# Substitutions in a nanobody against a muconolactone isomerase domain protein

The target is a muconolactone isomerase domain-containing protein from Cystobacterineae.

Target sequence: MKYLVYVKDRTSGPQPQDPIALNRAVRDWVGARLQDGTFDCAYYVLPKMGLCILNADSHESLLTLLRAWPSFAFQEFEIHMLADVRHGIDNNFERLQKAQGQSESAA

Starting nanobody, numbered sequentially along the chain: QVQLQESGGGLVQAGGSLRLSCAVSGITISDYHVYWYRQAPGKQRELVAIILDVGILMYADSAKGRFTISRDNTKNTVYLQMDNLKPEDTAVYYCNAVRLFKEYWGQGTQVTVSS

Backbone model:
């Protein structure tokens, strides 16, 4: 399953003892997830948010993966489920073709 | 079989100290992020401290300056040293280990701080 995930810092929560080391750990971890295909993409949404599209087998495995994100404790996640857009378009063609065939028969 | 076993809880007077242990079998604990959580009766579970697999430490504001998380890789164990304990620290304390898509919880250990 694919998920669109927006990431931003919390206004409160635990504070890292070494924020520079944490930032490096996050960079390396995200890089590893891009390399192993867990993340399809990851971008900074200017000026302050992160975005990724990621793969997980279930909602539960998604939540576990997010808890493995090194800065999880002070970030908020907004999660959206994704489906293949062409599947929806193909279903719409079927609906439109039925309406056209019914209209032509009535005419 | 993976097991996380908390120990070291008990009854202590305000101002006292306790050291909690999370002894781990079935996994190498240094590959995992380890969280300490606590939950008081009638309250939501709250984060206390974190040690990342790479050794970075993080503390909740309520724990800062009083609690210390540490790890002994040779004993496959994570510790929470709790100093200057207060009645509001009374709770069940849980350890939790997370790596990628894997997550494990301990059963918890009770800490009671009397005034």
């Amino acid at each position: 399953m694919k998920y669109l995930v927006y990431v931003k810092d919390r206004t409160s929560g635990p504070q890292p003892q070494d924020p520079i080391a944490l930032n490096r750990a996050v960079r390396d971890w995200v890089g590893a997830r891009l390399q192993d295909g867990t993340f399809d993409c990851a971008y900074y949404v200017l000026p302050k948010m992160g975005l990724c599209i990621l793969n997980a087998d279930s909602h539960e495995s998604l939540l576990t993966l997010l808890r493995a994100w090194p800065s999880f404790a002070f970030q908020e996640f907004e999660i959206h489920m994704l489906a293949d857009v062409r599947h929806g378009i193909d279903n719409n063609f079927e609906r439109l073709q039925k309406a056209q065939g019914q209209s032509e028969s009535a005419a | 079989q993976v097991q996380l076993q908390e120990s070291g809880g008990g009854l202590v007077q305000a101002g006292g100290s306790l050291r909690l242990s999370c002894a781990v079998s079935g996994i190498t604990i240094s590959d995992y992020h380890v969280y300490w959580y606590r939950q008081a009766p009638g309250k939501q579970r709250e984060l206390v401290a974190i040690i990342l697999d790479v050794g970075i430490l993080m503390y909740a504001d309520s724990a800062k300056g009083r609690f210390t998380i540490s790890r002994d890789n040779t004993k496959n164990t994570v510790y929470l040293q709790m100093d200057n304990l207060k009645p509001e620290d009374t709770a069940v304390y849980y350890c939790n280990a997370v790596r990628l898509f894997k997550e494990y919880w301990g059963q918890g250990t009770q800490v009671t701080v009397s005034s």

All structures and binding outcomes here are computational estimates, and none has been measured.

## Round 1: L52Y/V54I/F101K

In the binder's CDR2, L52 rests on target P70 and V54 grazes A25. In CDR3, F101 lies against target T38, A56, S61 and L65. What happens when the first two grow and the third becomes charged?

Result: The modelled interface deteriorates sharply, and no reliable binding arrangement emerges. Lysine may suit that largely uncharged patch poorly, but any of the substitutions could contribute.

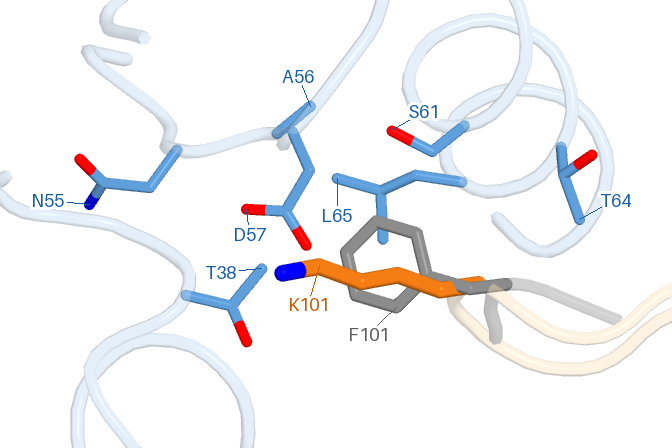
F101K near target T38, A56, S61 and L65, with the old side chain gray, the new one orange and target residues blue. Dashes in these pictures mark polar contacts in a single prediction; the text follows the consensus of the predictions, so the two can differ.

## Round 2: Y35S/L57F/F101Y

Binder Y35, in CDR1, hydrogen-bonds to the target's R67 backbone and leans on F72, while L57, in CDR2, skims target Q17. How does shrinking the first and enlarging the second fare, with a hydroxyl added to binder F101?

Result: The prediction is far worse, with no dependable pose. Serine probably cannot span tyrosine's reach, though its effect is not isolated.

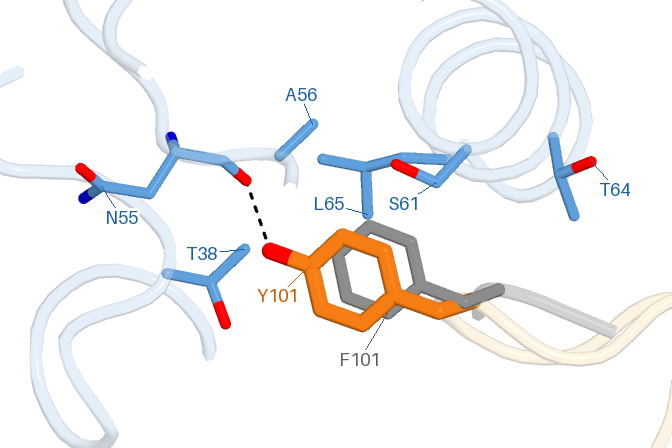
F101Y beside target T38, A56, S61 and L65.

## Round 3: I56T

The binder's I56, in CDR2, nestles against A21 and L22 on a target helix. Can threonine, also branched but smaller and polar, stand in?

Result: The modelled interface deteriorates greatly, leaving the nanobody's placement uncertain. Alanine and leucine offer a hydroxyl no side-chain partner, so this spot likely needs hydrophobic bulk.

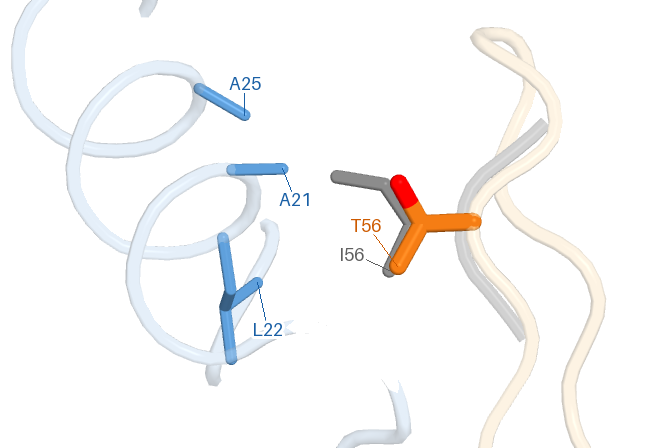
I56T overlaid on the earlier pose, with target A21, L22 and A25.

## Round 4: L52M

Binder L52 sits against the ring of target P70. What does methionine, similarly nonpolar but unbranched, do here?

Result: A large deterioration follows, and the model settles on no trustworthy pose. Hydrophobicity alone seems insufficient; a longer, more flexible chain may fit the proline less snugly.

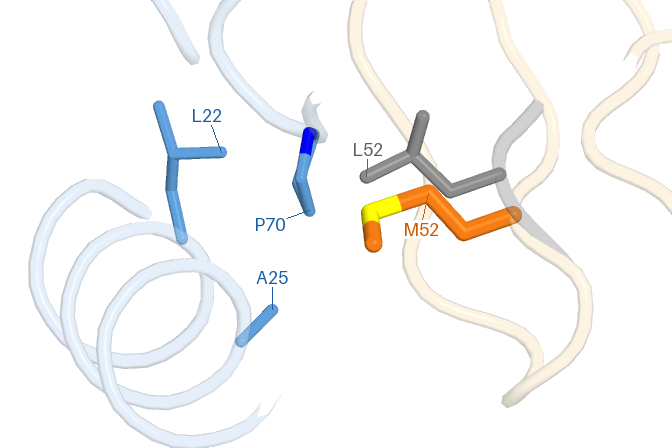
L52M with target L22, A25 and P70.

## Round 5: L100A

In CDR3, binder L100 lies along target R33. What follows from trimming it to a methyl group?

Result: The modelled interface deteriorates severely, and docking becomes unreliable. Arginine's charged tip sits on a hydrocarbon stalk, which leucine can cover and alanine probably cannot.

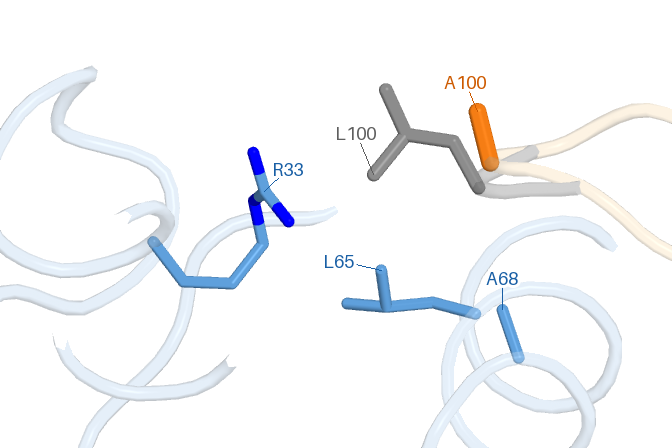
L100A overlaid on the earlier pose, with target R33, L65 and A68.

## Round 6: L52I

Isoleucine has the same atoms as binder L52, the partner of target P70, but branches nearer the backbone. Does the difference matter?

Result: The modelled interface holds about level, and the starting design remains the current lead. I52 only brushes target L22, A25 and P70, while binder L57 settles onto target Q17. Together with round 4, this suggests a preference for compact, branched side chains at binder position 52.

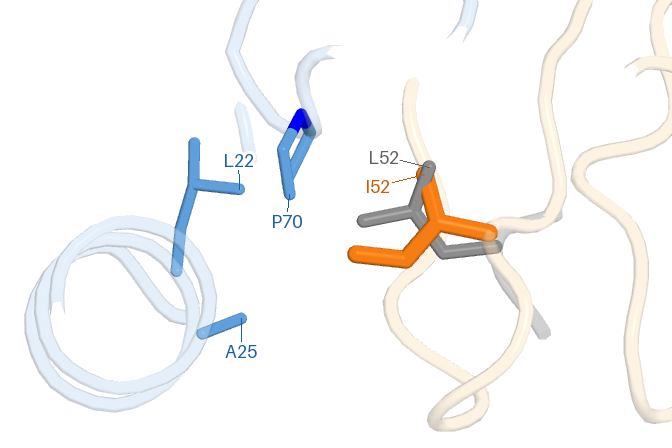
L52I with target L22, A25 and P70.

## Round 7: Y35D/Y59L/K102R

Binder Y35 engages target R67 and F72. More lightly, Y59 in CDR2 meets target P14 and Q17, and K102 in CDR3 meets T64. How do aspartate, leucine and arginine compare?

Result: The modelled interface deteriorates. D35 makes no lasting contact, while L59 and R102 keep their predecessors' faint ones. Losing Y35 is the likeliest cause, with aspartate perhaps too short to exploit the charge of target R67.

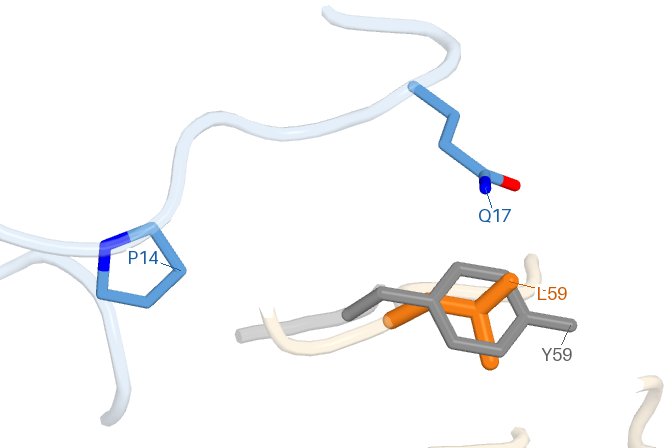
Y59L beside target P14 and Q17.

## Round 8: V54L/I56R/L100W

Binder V54 grazes target A25, I56 covers A21 and L22, and L100 rests on R33. What if all three grow, one gaining a charge?

Result: The modelled interface deteriorates steeply, yielding no credible pose. Arginine at the nonpolar patch is a plausible culprit, as is crowding by tryptophan.

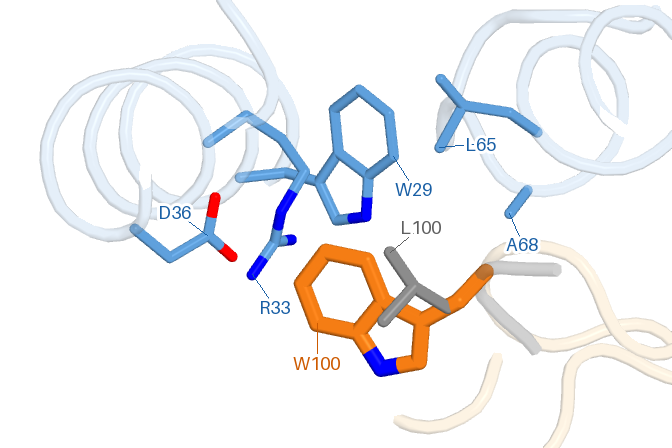
L100W overlaid on the earlier pose, with target W29, R33, L65 and A68.

## Round 9: L57Y/Y59L/N96Y

Binder L57 skims target Q17, Y59 lightly meets P14 and Q17, and N96, in CDR3, hydrogen-bonds to R67. What comes of adding two aromatic rings and removing one?

Result: The modelled interface improves, making this variant the current lead. Y57 lies against target Q17, Y96 rests on R67, and L59 just reaches P14. Binder V98 and E103 also close onto target T64. Rings may cover long polar side chains well enough to outweigh a lost hydrogen bond, but no single substitution can claim the gain.

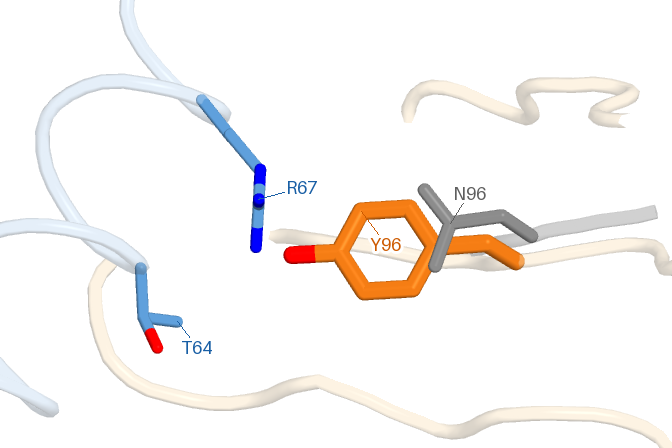
N96Y beside target T64 and R67.

## Round 10: M58A

The binder's M58, in CDR2, presses on target P14 and F74. What happens when most of its side chain goes?

Result: Again the modelled interface improves, and M58A joins the current lead. A58 keeps the contact with target F74, and neighbouring binder Y57 gains a backbone-to-backbone hydrogen bond with target Q17. Removing bulk probably lets the two main chains approach each other.

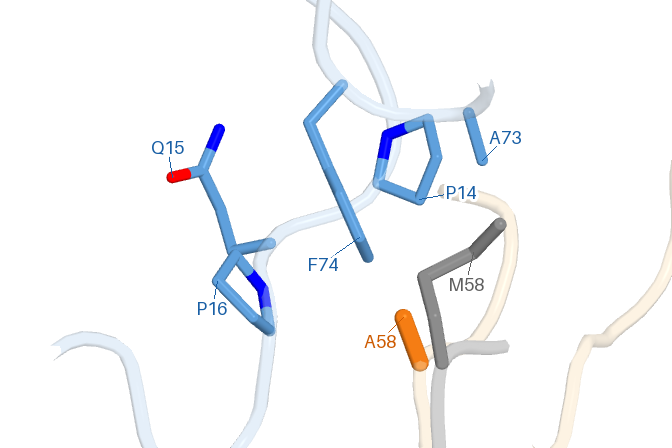
M58A with target P14, P16, A73 and F74.

## Round 11: I56A/L59Y/F101Y

Binder I56 covers target A21 and L22, L59 brushes P14 and Q15, and F101 now lies on T38, S61 and L65. How does an alanine fare alongside two tyrosines?

Result: The modelled interface deteriorates markedly. Y59 rests on target Q17 and Y101 hydrogen-bonds to the N55 backbone, but Y101 leaves T38, A56 of the binder scarcely reaches target A21, and Y57 loses a hydrogen bond to Q17. The weakened nonpolar contact at binder position 56 may outweigh the additions.

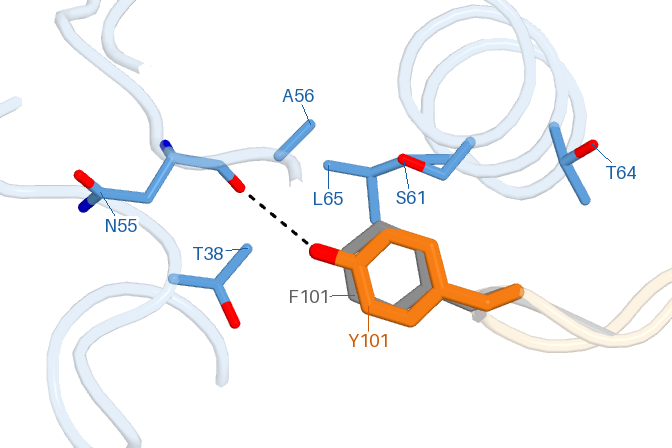
F101Y with target T38, N55, S61 and L65.

## Round 12: I56N/R99E/F101I

Binder I56 and F101 occupy their patches around target L22 and L65, while R99, in CDR3, grazes A68. What do an amide, a charge reversal and an aliphatic replacement for the ring bring?

Result: The prediction is much poorer, without a convincing pose. A polar residue at binder position 56 echoes round 3, although the other substitutions may share responsibility.

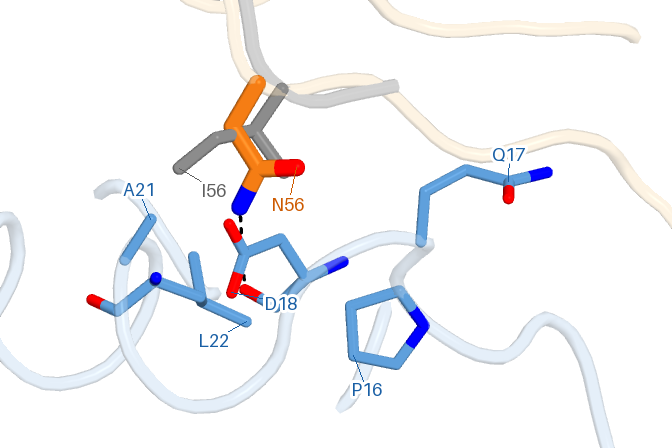
I56N near target Q17, D18, A21 and L22.

## Round 13: Y57E/A58V/L100A

Binder Y57 lies on and hydrogen-bonds to target Q17, A58 meets F74, and L100 rests on R33. How does the complex respond to glutamate, valine and alanine?

Result: The modelled interface deteriorates heavily and the nanobody shifts. E57 has no stable partner, V58 skims target A25 and P70, and the A100 backbone hydrogen-bonds to target R10. Binder I50 also leaves target A73. Altering supports in both CDR2 and CDR3 probably unseats the pose.

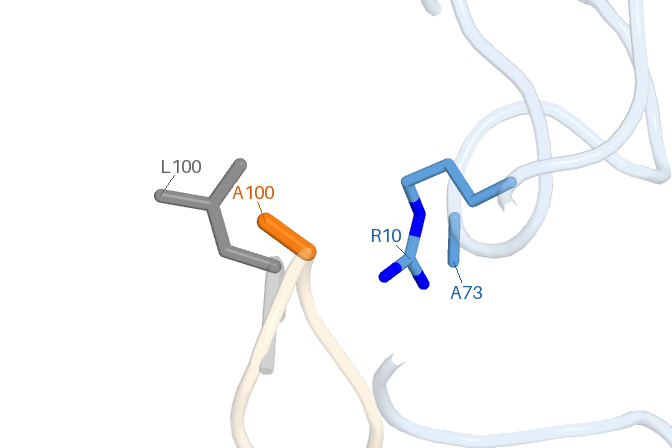
L100A with target R10 and A73, the old binder overlaid on the variant's pose.

## Round 14: F101K

Binder F101 spreads across target T38, S61 and L65. What does lysine do here on its own?

Result: The modelled interface deteriorates. K101 only brushes target D57 and T64, forming no salt bridge, though binder L100 picks up target W29. A thin, charged chain apparently cannot replace the ring's broad nonpolar face.

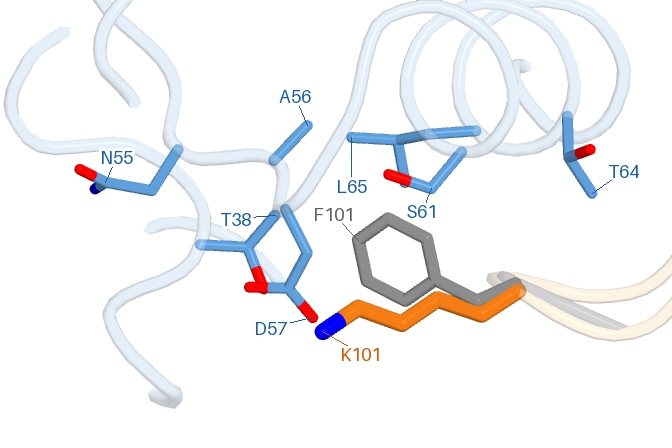
F101K with target T38, D57, S61, T64 and L65.

## Round 15: Y96R

The ring of binder Y96 rests on target R67. Can another arginine serve the same purpose?

Result: A large deterioration appears in the modelled interface. R96 still lies against target R67, bringing positive charges close together, and binder I50 loses target A73. Repulsion is the likely reason, since neutral asparagine and tyrosine are both accommodated here.

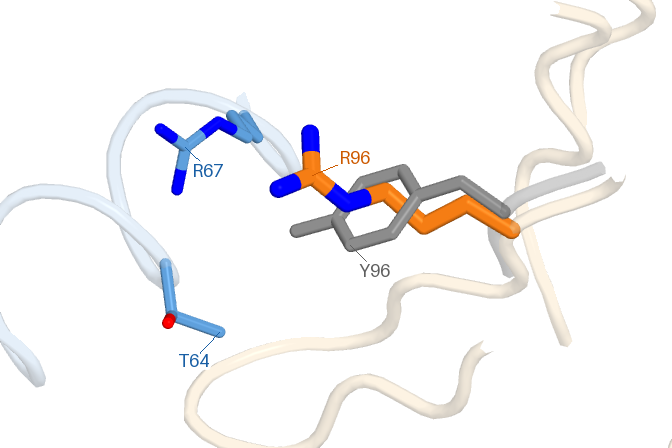
Y96R beside target T64 and R67.

## Round 16: I50W/Y57Q/F101S

In CDR2, binder I50 contacts target A73 and Y57 holds Q17, while F101 covers the patch around target L65. What if the first gains a ring and the others lose theirs?

Result: The modelled interface deteriorates drastically, and no pose can be trusted. Crowding by tryptophan and the loss of aromatic surface are both possible causes.

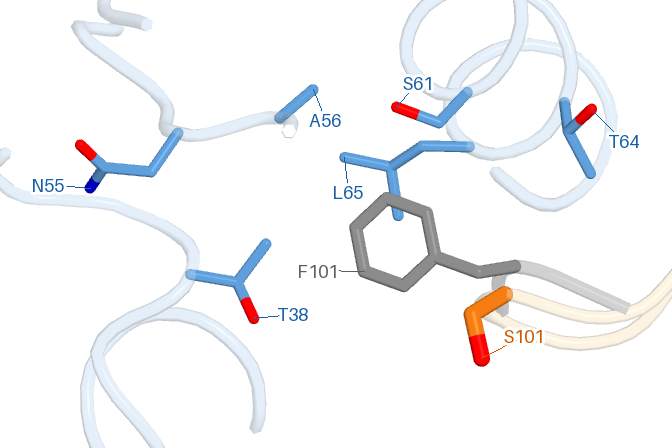
F101S overlaid on the earlier pose, with target T38, S61 and L65.

## Round 17: I56Y/Y57T/Y96Q

Binder I56 meets target A21 and L22, Y57 meets Q17, and Y96 meets R67. How does tyrosine at the first position fare with smaller polar residues at the others?

Result: The modelled interface deteriorates substantially. Y56 hydrogen-bonds to the target's Q17 backbone and rests on D18 and L22, but T57 disengages and Q96 hardly reaches R67. Binder Y35, I50 and V98 lose target F72, A73 and T64, respectively. Such scattered losses suggest a general loosening that one new hydrogen bond cannot offset.

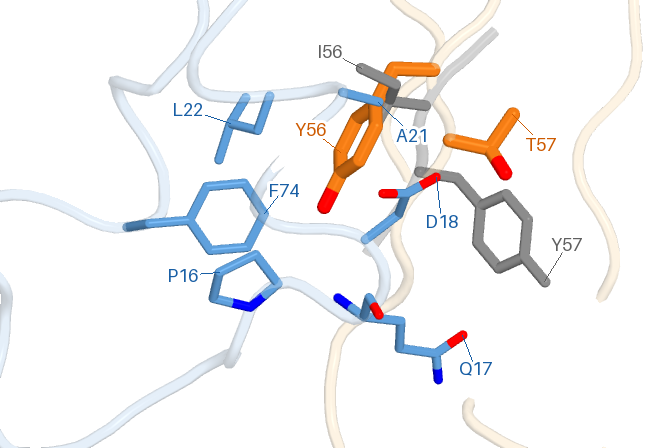
I56Y/Y57T with target Q17, D18, A21 and L22.

## Round 18: G55R

Binder G55, in CDR2, makes only glancing contact with target Q17. What does a long, positive side chain do here?

Result: The modelled interface deteriorates sharply, even though R55 forms a salt bridge with target D18. The contacts do not explain this; the loop may need a backbone shape that glycine adopts most easily.

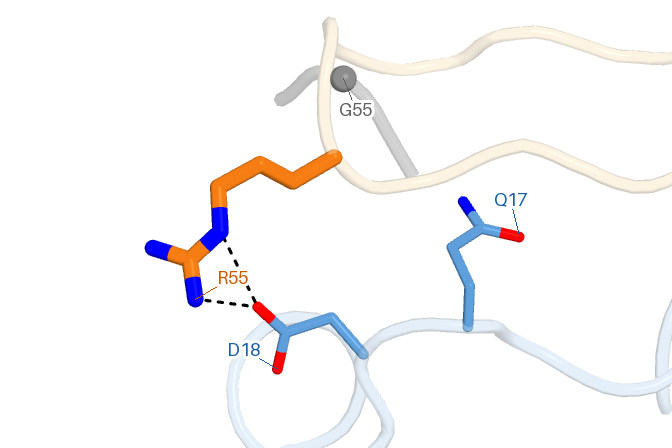
G55R with target Q17 and D18, the old binder overlaid on the variant's pose.

## Round 19: L100V

Binder L100 lies along target R33. How does valine, one carbon smaller, compare?

Result: The modelled interface is essentially unchanged, so the current lead stays. V100 contacts both target W29 and R33, and binder D61 reaches target G13. Valine seems to retain enough nonpolar bulk, unlike alanine in round 5.

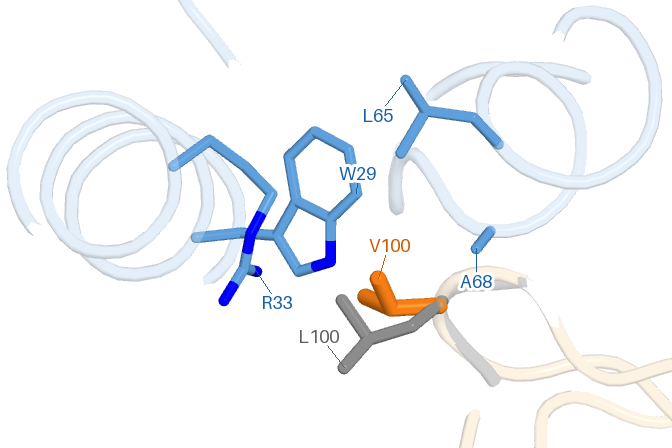
L100V with target W29, R33, L65 and A68.

## The design carried forward

The best design comes from round 10 and carries L57Y/M58A/Y59L/N96Y. Its interface is confidently modelled and predicted to be far better than the starting one.

Final sequence: QVQLQESGGGLVQAGGSLRLSCAVSGITISDYHVYWYRQAPGKQRELVAIILDVGIYALADSAKGRFTISRDNTKNTVYLQMDNLKPEDTAVYYCYAVRLFKEYWGQGTQVTVSS

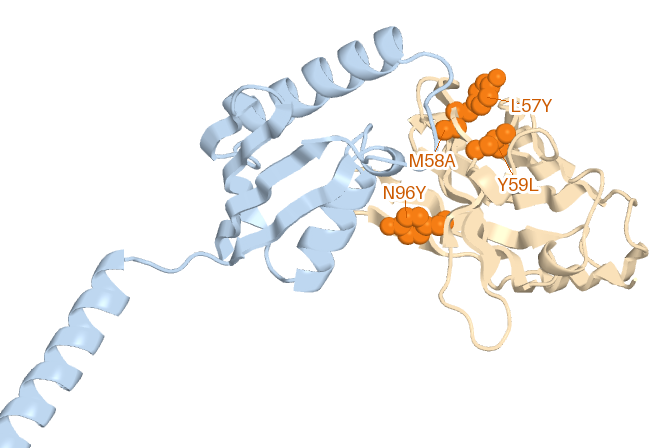
The final complex, with the target pale blue, the binder pale orange and side chains that differ from the start as orange spheres.

## What this target wants from a binder

The predictions favor nonpolar coverage at several sites: binder I56 on target A21 and L22, leucine or isoleucine at 52 by target P70, leucine or valine at 100 on target R33, and F101 on target T38, S61 and L65.

Along the target's Q17 loop, they favor a small residue at binder 58 and glycine at 55. Binder Y57 on target Q17 and Y96 on target R67 belong to the best design, though they arrive together with L59. Around target T64 to F74, that design also keeps hydrogen bonds from binder H33, Y35 and E103, and packing from I50 and V98.

The predictions disfavor positive charge at binder 96 or 101, threonine at 56, methionine at 52 and alanine at 100. They also warn against judging a substitution by a new salt bridge or hydrogen bond alone, since either can accompany a much poorer modelled interface.